The starting design is an 87-residue minibinder that lays a strand and a helix against its target, the Na+-translocating membrane potential-generating system MpsC domain-containing protein from Exiguobacterium.

Target: MISAQEAYFIKKELNEKFEDPRISCDFSIFSLEPFQLLLHVQEDVDELSTEIRYGLSRKIRSQLTQLDARVGGEPVKTVYVISAPLISDRSYCVILQ

Starting design: DIEENEDGLYDYTIRKIDADGNVETQKIKAIMSKRQLKRLFKHGRRSYKRKGEVLSYKETKDEIELSFRLKDGTIYEQKMTLIGILQ

This is the structural model for those sequences.
């Protein structure tokens, strides 16, 4: 279970420090319980390929490791970037485990 | 007035009405800046104009509503209401 402090730290630090050369993006908290981030893509492009989403998940995990980000006091081990079709074509749910 | 990059806590309600009239409601707490919120609903409106029909859009000081109908007849009604400001 994530604390509000842990969630907000992750949101702010990713927005400040996370970058990707192919896409412009930023992060919000989609849900506190269960905890899910929302990745917003700024470019007017089609849905991101699986390859790009895997690359983003690895980069996000690397950034969170460098920040020593925690969820319920535990280090983040796995990051998933998945489609969020109910919201928009340019938003992705980011799940931290 | 709230600055564009100032984060807010929102009640986010999603109501799904399928073609048979069955209703499913989700309520979650979200944290977004005002800029992120406006962009999310702007992009949502454009996405659903391509995939169906936008039924209504309403924006007030503390609230945004968006309703759309998909080609299969499913209706989604969405509402985000500001309930707090984070520092």

The binder's second strand pairs with the target through backbone hydrogen bonds, from K29 to target L32 and from I31 to target I29. Along the binder's first helix, Q36 and R39 meet target D26, L40 rests against target L38, H40 and I87, and Y48 and R50 reach the target loop spanning P85 to R90.

All structures and outcomes here are computed predictions, not measurements. Each candidate is compared with its parent, the best design so far, and edits always refer to binder residues.

What does S33T do in the second strand?

Result: The candidate ranks higher and becomes the parent. Neither serine nor threonine holds a steady target contact. Threonine's branched side chain favors strands, so the benefit may be indirect. Binder A30 now meets target F30 and binder Q36 meets target H40, while binder I31 leaves target Y8.

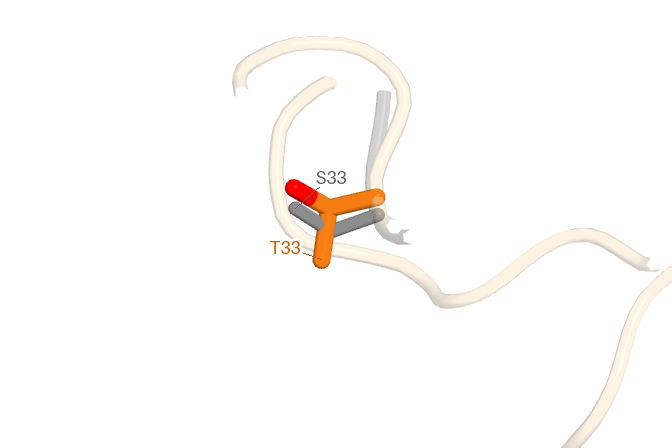
S33T, with the old side chain gray and the new one orange; target residues, blue in other close-ups, are too distant to appear. Dashes in these pictures mark polar contacts in a single prediction; the text goes by what most predictions agree on, which may be fewer bonds.

How do the helix edits Q36K and R50N fare?

Result: They rank far lower. In the parent, Q36 hydrogen-bonds to target D26 and the F27 backbone, and R50 forms a salt bridge with target D89. The candidate cannot be placed reliably, so disruption of these polar links is only an inference.

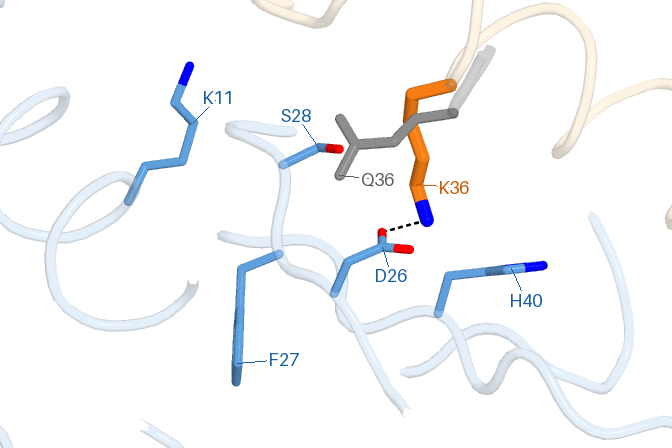
Q36K beside target K11, D26 and F27.

What happens when L40F puts a ring in the helix?

Result: The design ranks lower. Phenylalanine touches target L38, H40 and I87, as leucine does. However, binder Q36 loses target H40, and binder S47 loses its hydrogen bond to the target D89 backbone. In these surroundings, the extra bulk may unsettle the helix.

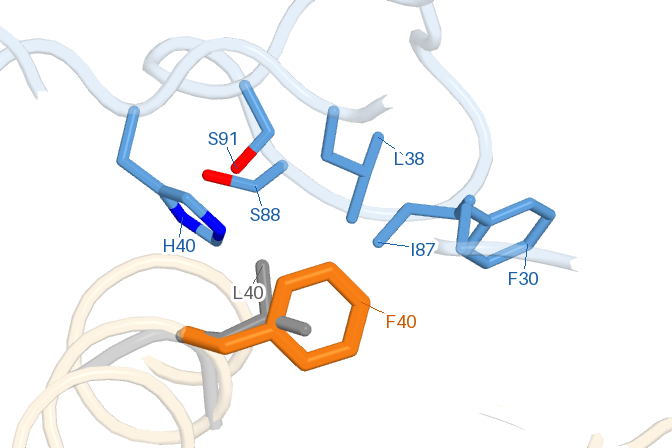
L40F among target F30, L38, H40 and I87.

What follows from K29H, I31Y and R50M?

Result: This combination ranks far lower, with no dependable placement. It replaces both strand-pairing residues and removes the charge facing target D89. Tyrosine may crowd the space by target I29 and L32, but no edit is isolated.

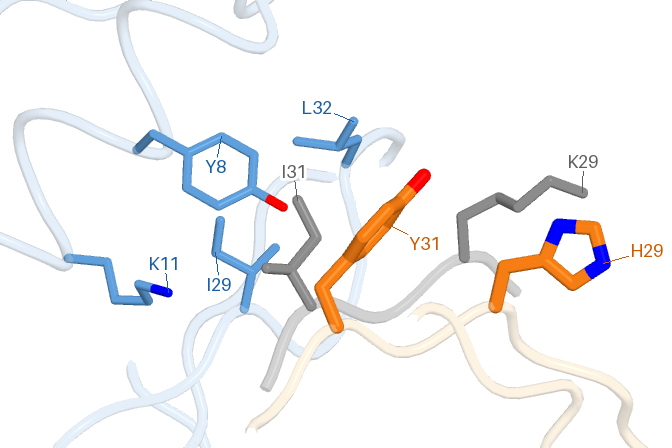
I31Y and K29H near target Y8, I29 and L32.

Where do I28K, S47N and G84E leave the design?

Result: It ranks far higher, and all three edits carry forward. On the second strand, K28 keeps isoleucine's contact with target S31 but not F30. In the helix, N47 lies against target D89 in place of serine's hydrogen bond to that backbone. Position 84 has no steady target contact before or after. Binder D7, Y12 and K29 gain packing with target K11, I87 and L32, respectively, though the contacts do not reveal which edit is responsible.

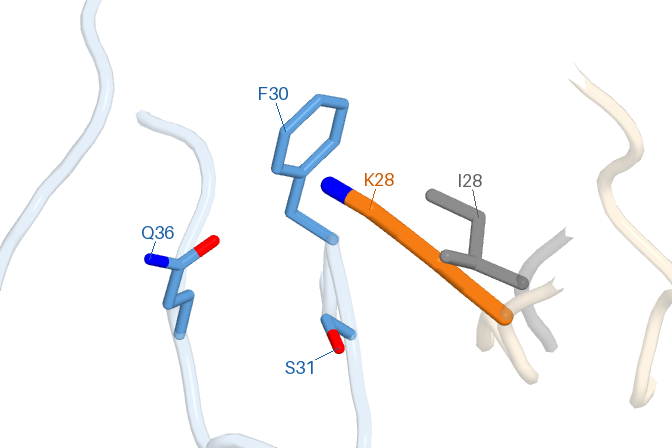
I28K beside target F30, S31 and Q36.

What about T33W, H43Y and Y76M?

Result: Together they rank far lower. W33 reaches target N15 and D26, and Y43 adds target H40 to histidine's contact with R90. On the fifth strand, M76 loses tyrosine's hold on target L86. That loss or the added bulk could be the cost; new contacts alone do not ensure improvement.

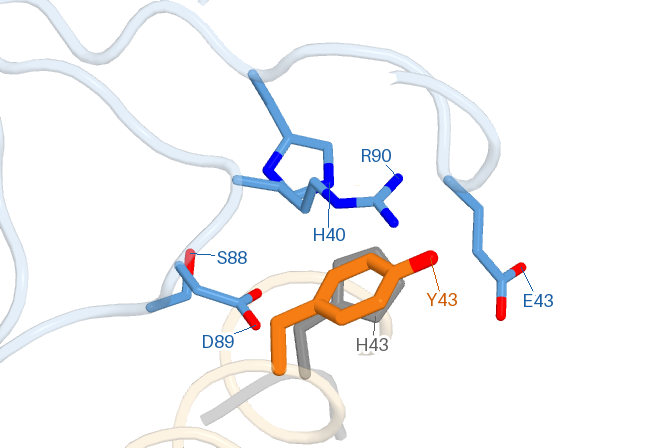
H43Y near target H40, E43 and R90.

How does a candidate with T33I, R39K and Y76K compare?

Result: It ranks far lower, and its position on the target is uncertain. The parent's R39 links target D26 and Q42, which lysine may struggle to do despite sharing arginine's charge. Y76K also puts a charge where a ring meets the hydrophobic target L86.

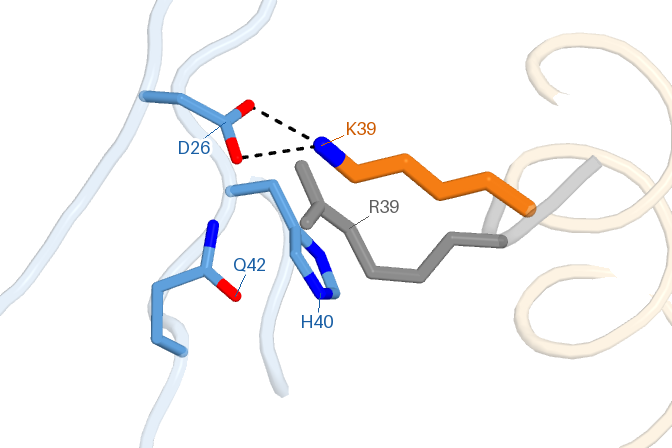
R39K with target D26, H40 and Q42.

What comes of M32I and Y48K?

Result: The pair ranks far lower. I32 keeps methionine's contact with target S28. K48, however, loses tyrosine's hydrogen bond to the target P85 backbone and its packing along P85, L86 and I87, making it the likelier cause.

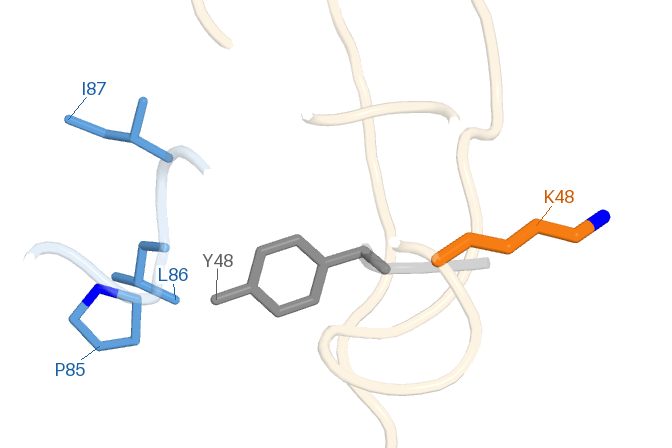
Y48K beside target P85, L86 and I87.

How do I31M, M32H and Y76M play out?

Result: The candidate ranks far lower and has no trustworthy pose. In the parent, I31 nestles among target A4, Y8, K11 and I29, M32 meets target S28, and Y76 meets target L86. Flexible methionine may support the strand less well than isoleucine, though any of the edits could matter.

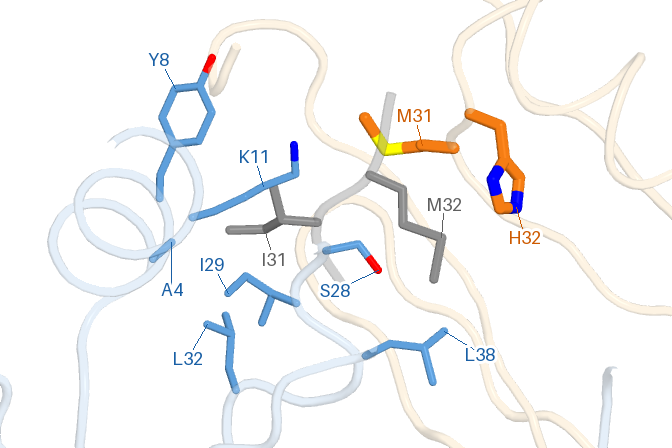
I31M and M32H laid onto the parent's pose, near target Y8, S28 and I29.

What is the effect of Q36V, R39S and L86I?

Result: These rank far lower. Valine cannot make glutamine's hydrogen bonds to target K11, D26 and F27. S39 bonds to target H40 but gives up the D26 salt bridge, and binder I86 only grazes target Y8. Binder R35 picks up a bridge to D26, apparently without compensating.

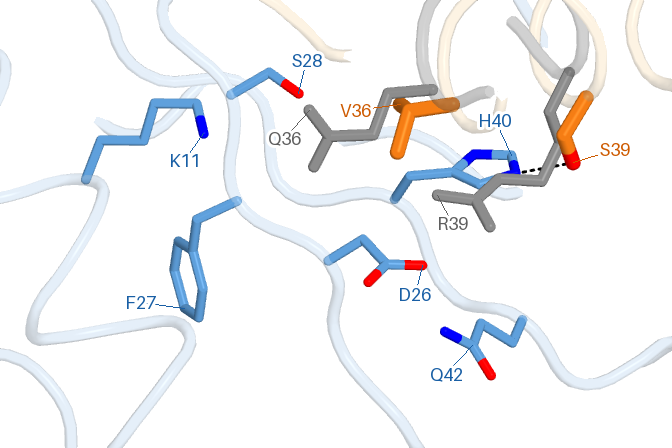
Q36V and R39S near target K11, D26 and H40.

Where does M32Y with Q87K land?

Result: Far lower than the parent. Y32 still touches target S28, and the binder's terminal residue still only brushes target Y8. Yet the binder shifts, and its Q36 loses the hydrogen bond to target D26, perhaps because the ring needs more room than methionine.

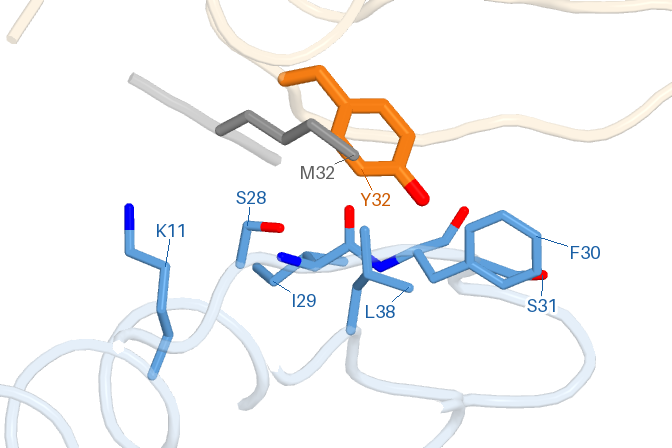
M32Y near target S28, F30 and L38.

What does L86Y do in the binder's tail?

Result: It ranks lower. Both side chains lie against target Y8. Binder D7 loses packing with target K11 while binder I31 gains target L32, an exchange that does not clearly explain the drop.

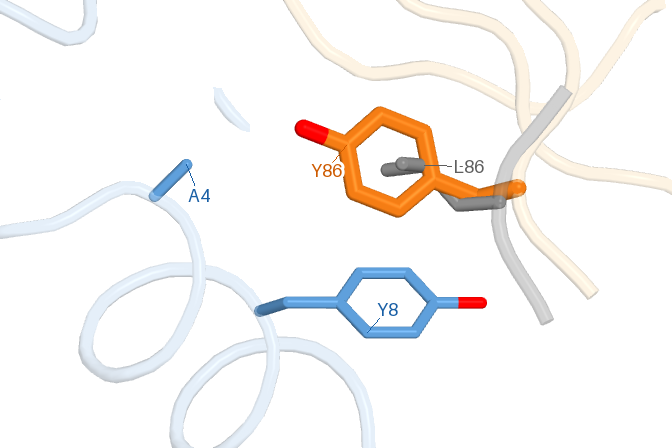
L86Y beside target A4 and Y8.

How does the paired strand respond to I31W?

Result: This single edit ranks far lower. The backbone bond to target I29 survives, but contact with target A4 disappears, and binder D7 loses its hydrogen bond and packing with target Y8. Tryptophan seems too large to sit by this target helix without displacing a neighbor.

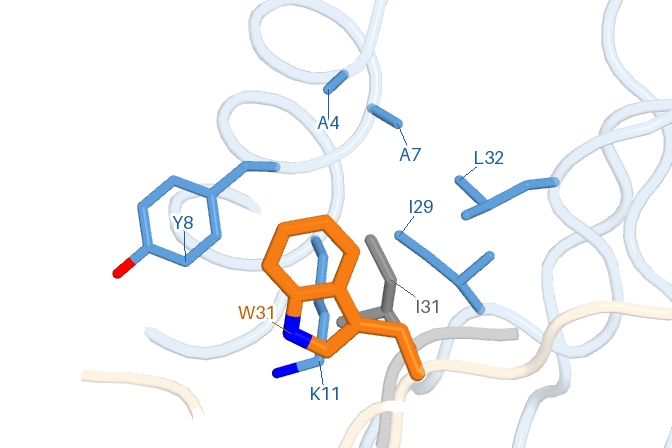
I31W among target A4, Y8, K11 and I29.

What happens with N47H and Q78M?

Result: The candidate ranks lower. H47 touches target D89 as asparagine does, and position 78, on the fifth strand, stays at the fringe of target L86. These similar contacts leave the cause unclear.

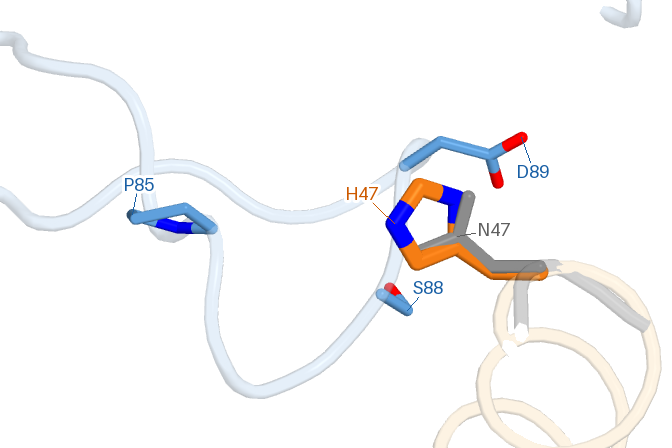
N47H near target P85, S88 and D89.

How do L9F, R39K and Y76K fare together?

Result: They rank far lower, without a reliable placement. The parent's L9, on the first strand, only skims target L32. R39K and Y76K also appear in the T33I candidate, so suspicion falls on that pair and its contacts with target D26, Q42 and L86.

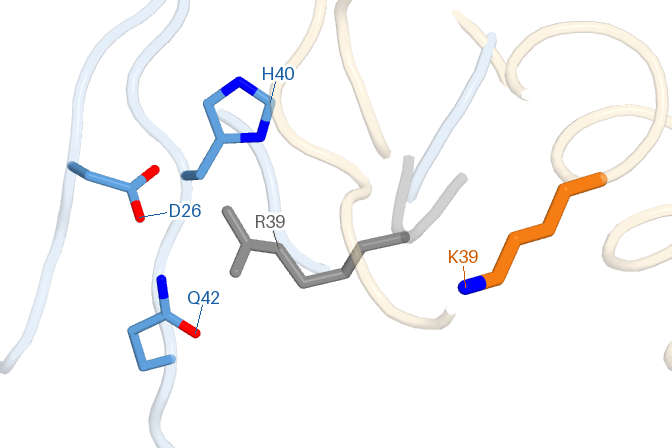
R39K laid onto the parent's pose, with target D26, H40 and Q42.

What do K29F and L40Q bring?

Result: The design ranks far lower. F29 keeps the backbone bond to target L32 but loses the packing there. Q40 retains target I87 while losing L38 and H40, suggesting that a polar amide suits this largely hydrophobic patch poorly.

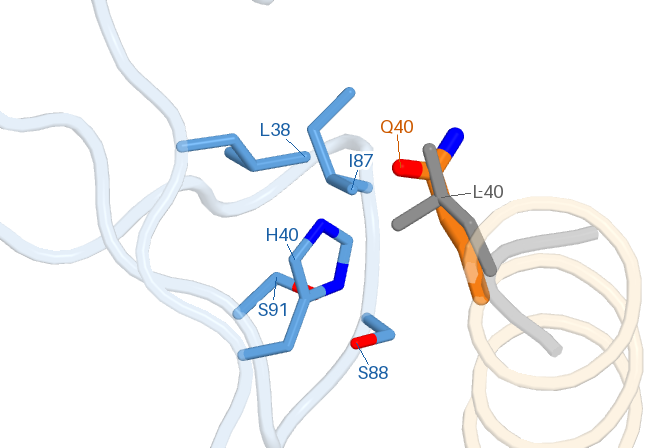
L40Q among target L38, H40 and I87.

What comes of combining Y12N and L40F?

Result: The candidate ranks higher and becomes the parent. On the first strand, N12 gives up target I87 but stays against F30 and hydrogen-bonds to its backbone. F40 trades target L38 for F30 and S88, keeping H40 and I87. Since L40F alone ranks lower, the smaller residue at 12 may make room for the ring. However, Y12N is untested alone, and the two parents differ.

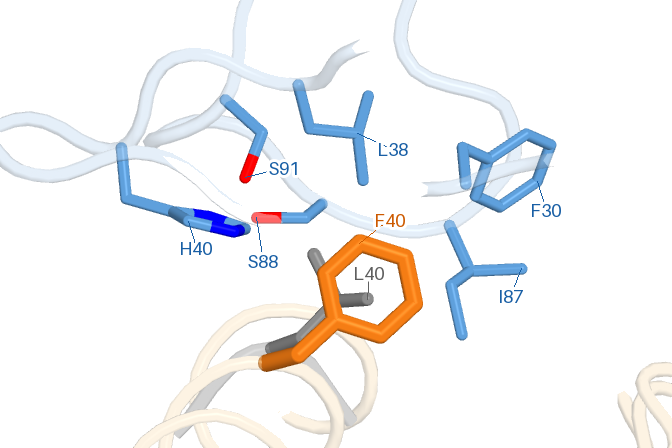
L40F with target F30, H40, I87 and S88.

This candidate is the overall best. It carries Y12N, I28K, S33T, L40F, S47N and G84E, ranks far higher than the start, and has a confidently predicted interface.

Final design: DIEENEDGLYDNTIRKIDADGNVETQKKKAIMTKRQLKRFFKHGRRNYKRKGEVLSYKETKDEIELSFRLKDGTIYEQKMTLIEILQ

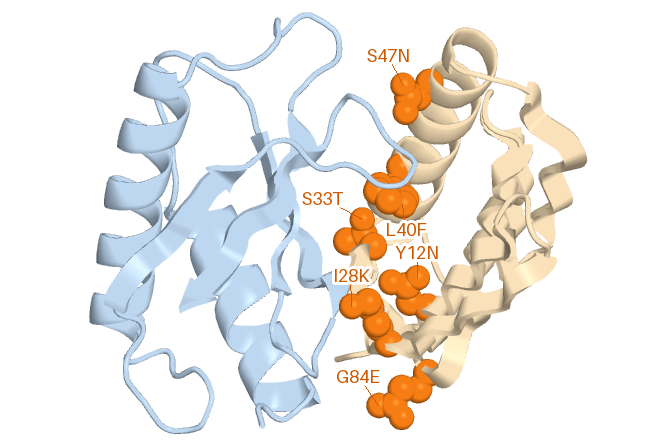
The final complex, with the target pale blue, the binder pale orange and side chains that differ from the start as orange spheres.

Against this target, the predictions favor a binder strand paired with target I29 and L32, with compact, branched isoleucine at binder position 31 and threonine at 33. They favor hydrophobic packing from position 40 toward target H40 and I87, with phenylalanine succeeding in a design that also has a small polar residue at 12. Around that center, the best designs keep glutamine at 36 and arginine at 39 for target D26, arginine at 50 for target D89, and tyrosines at 48 and 76 near target L86. Binder K28, N47 and E84 are supported only as a group.

The predictions disfavor tryptophan at binder position 31 and tyrosine at 86. Less directly, combined edits argue against rings at 32, a polar side chain at 40, lysine at 48 or 76, and giving up the polar links made by 36 and 39.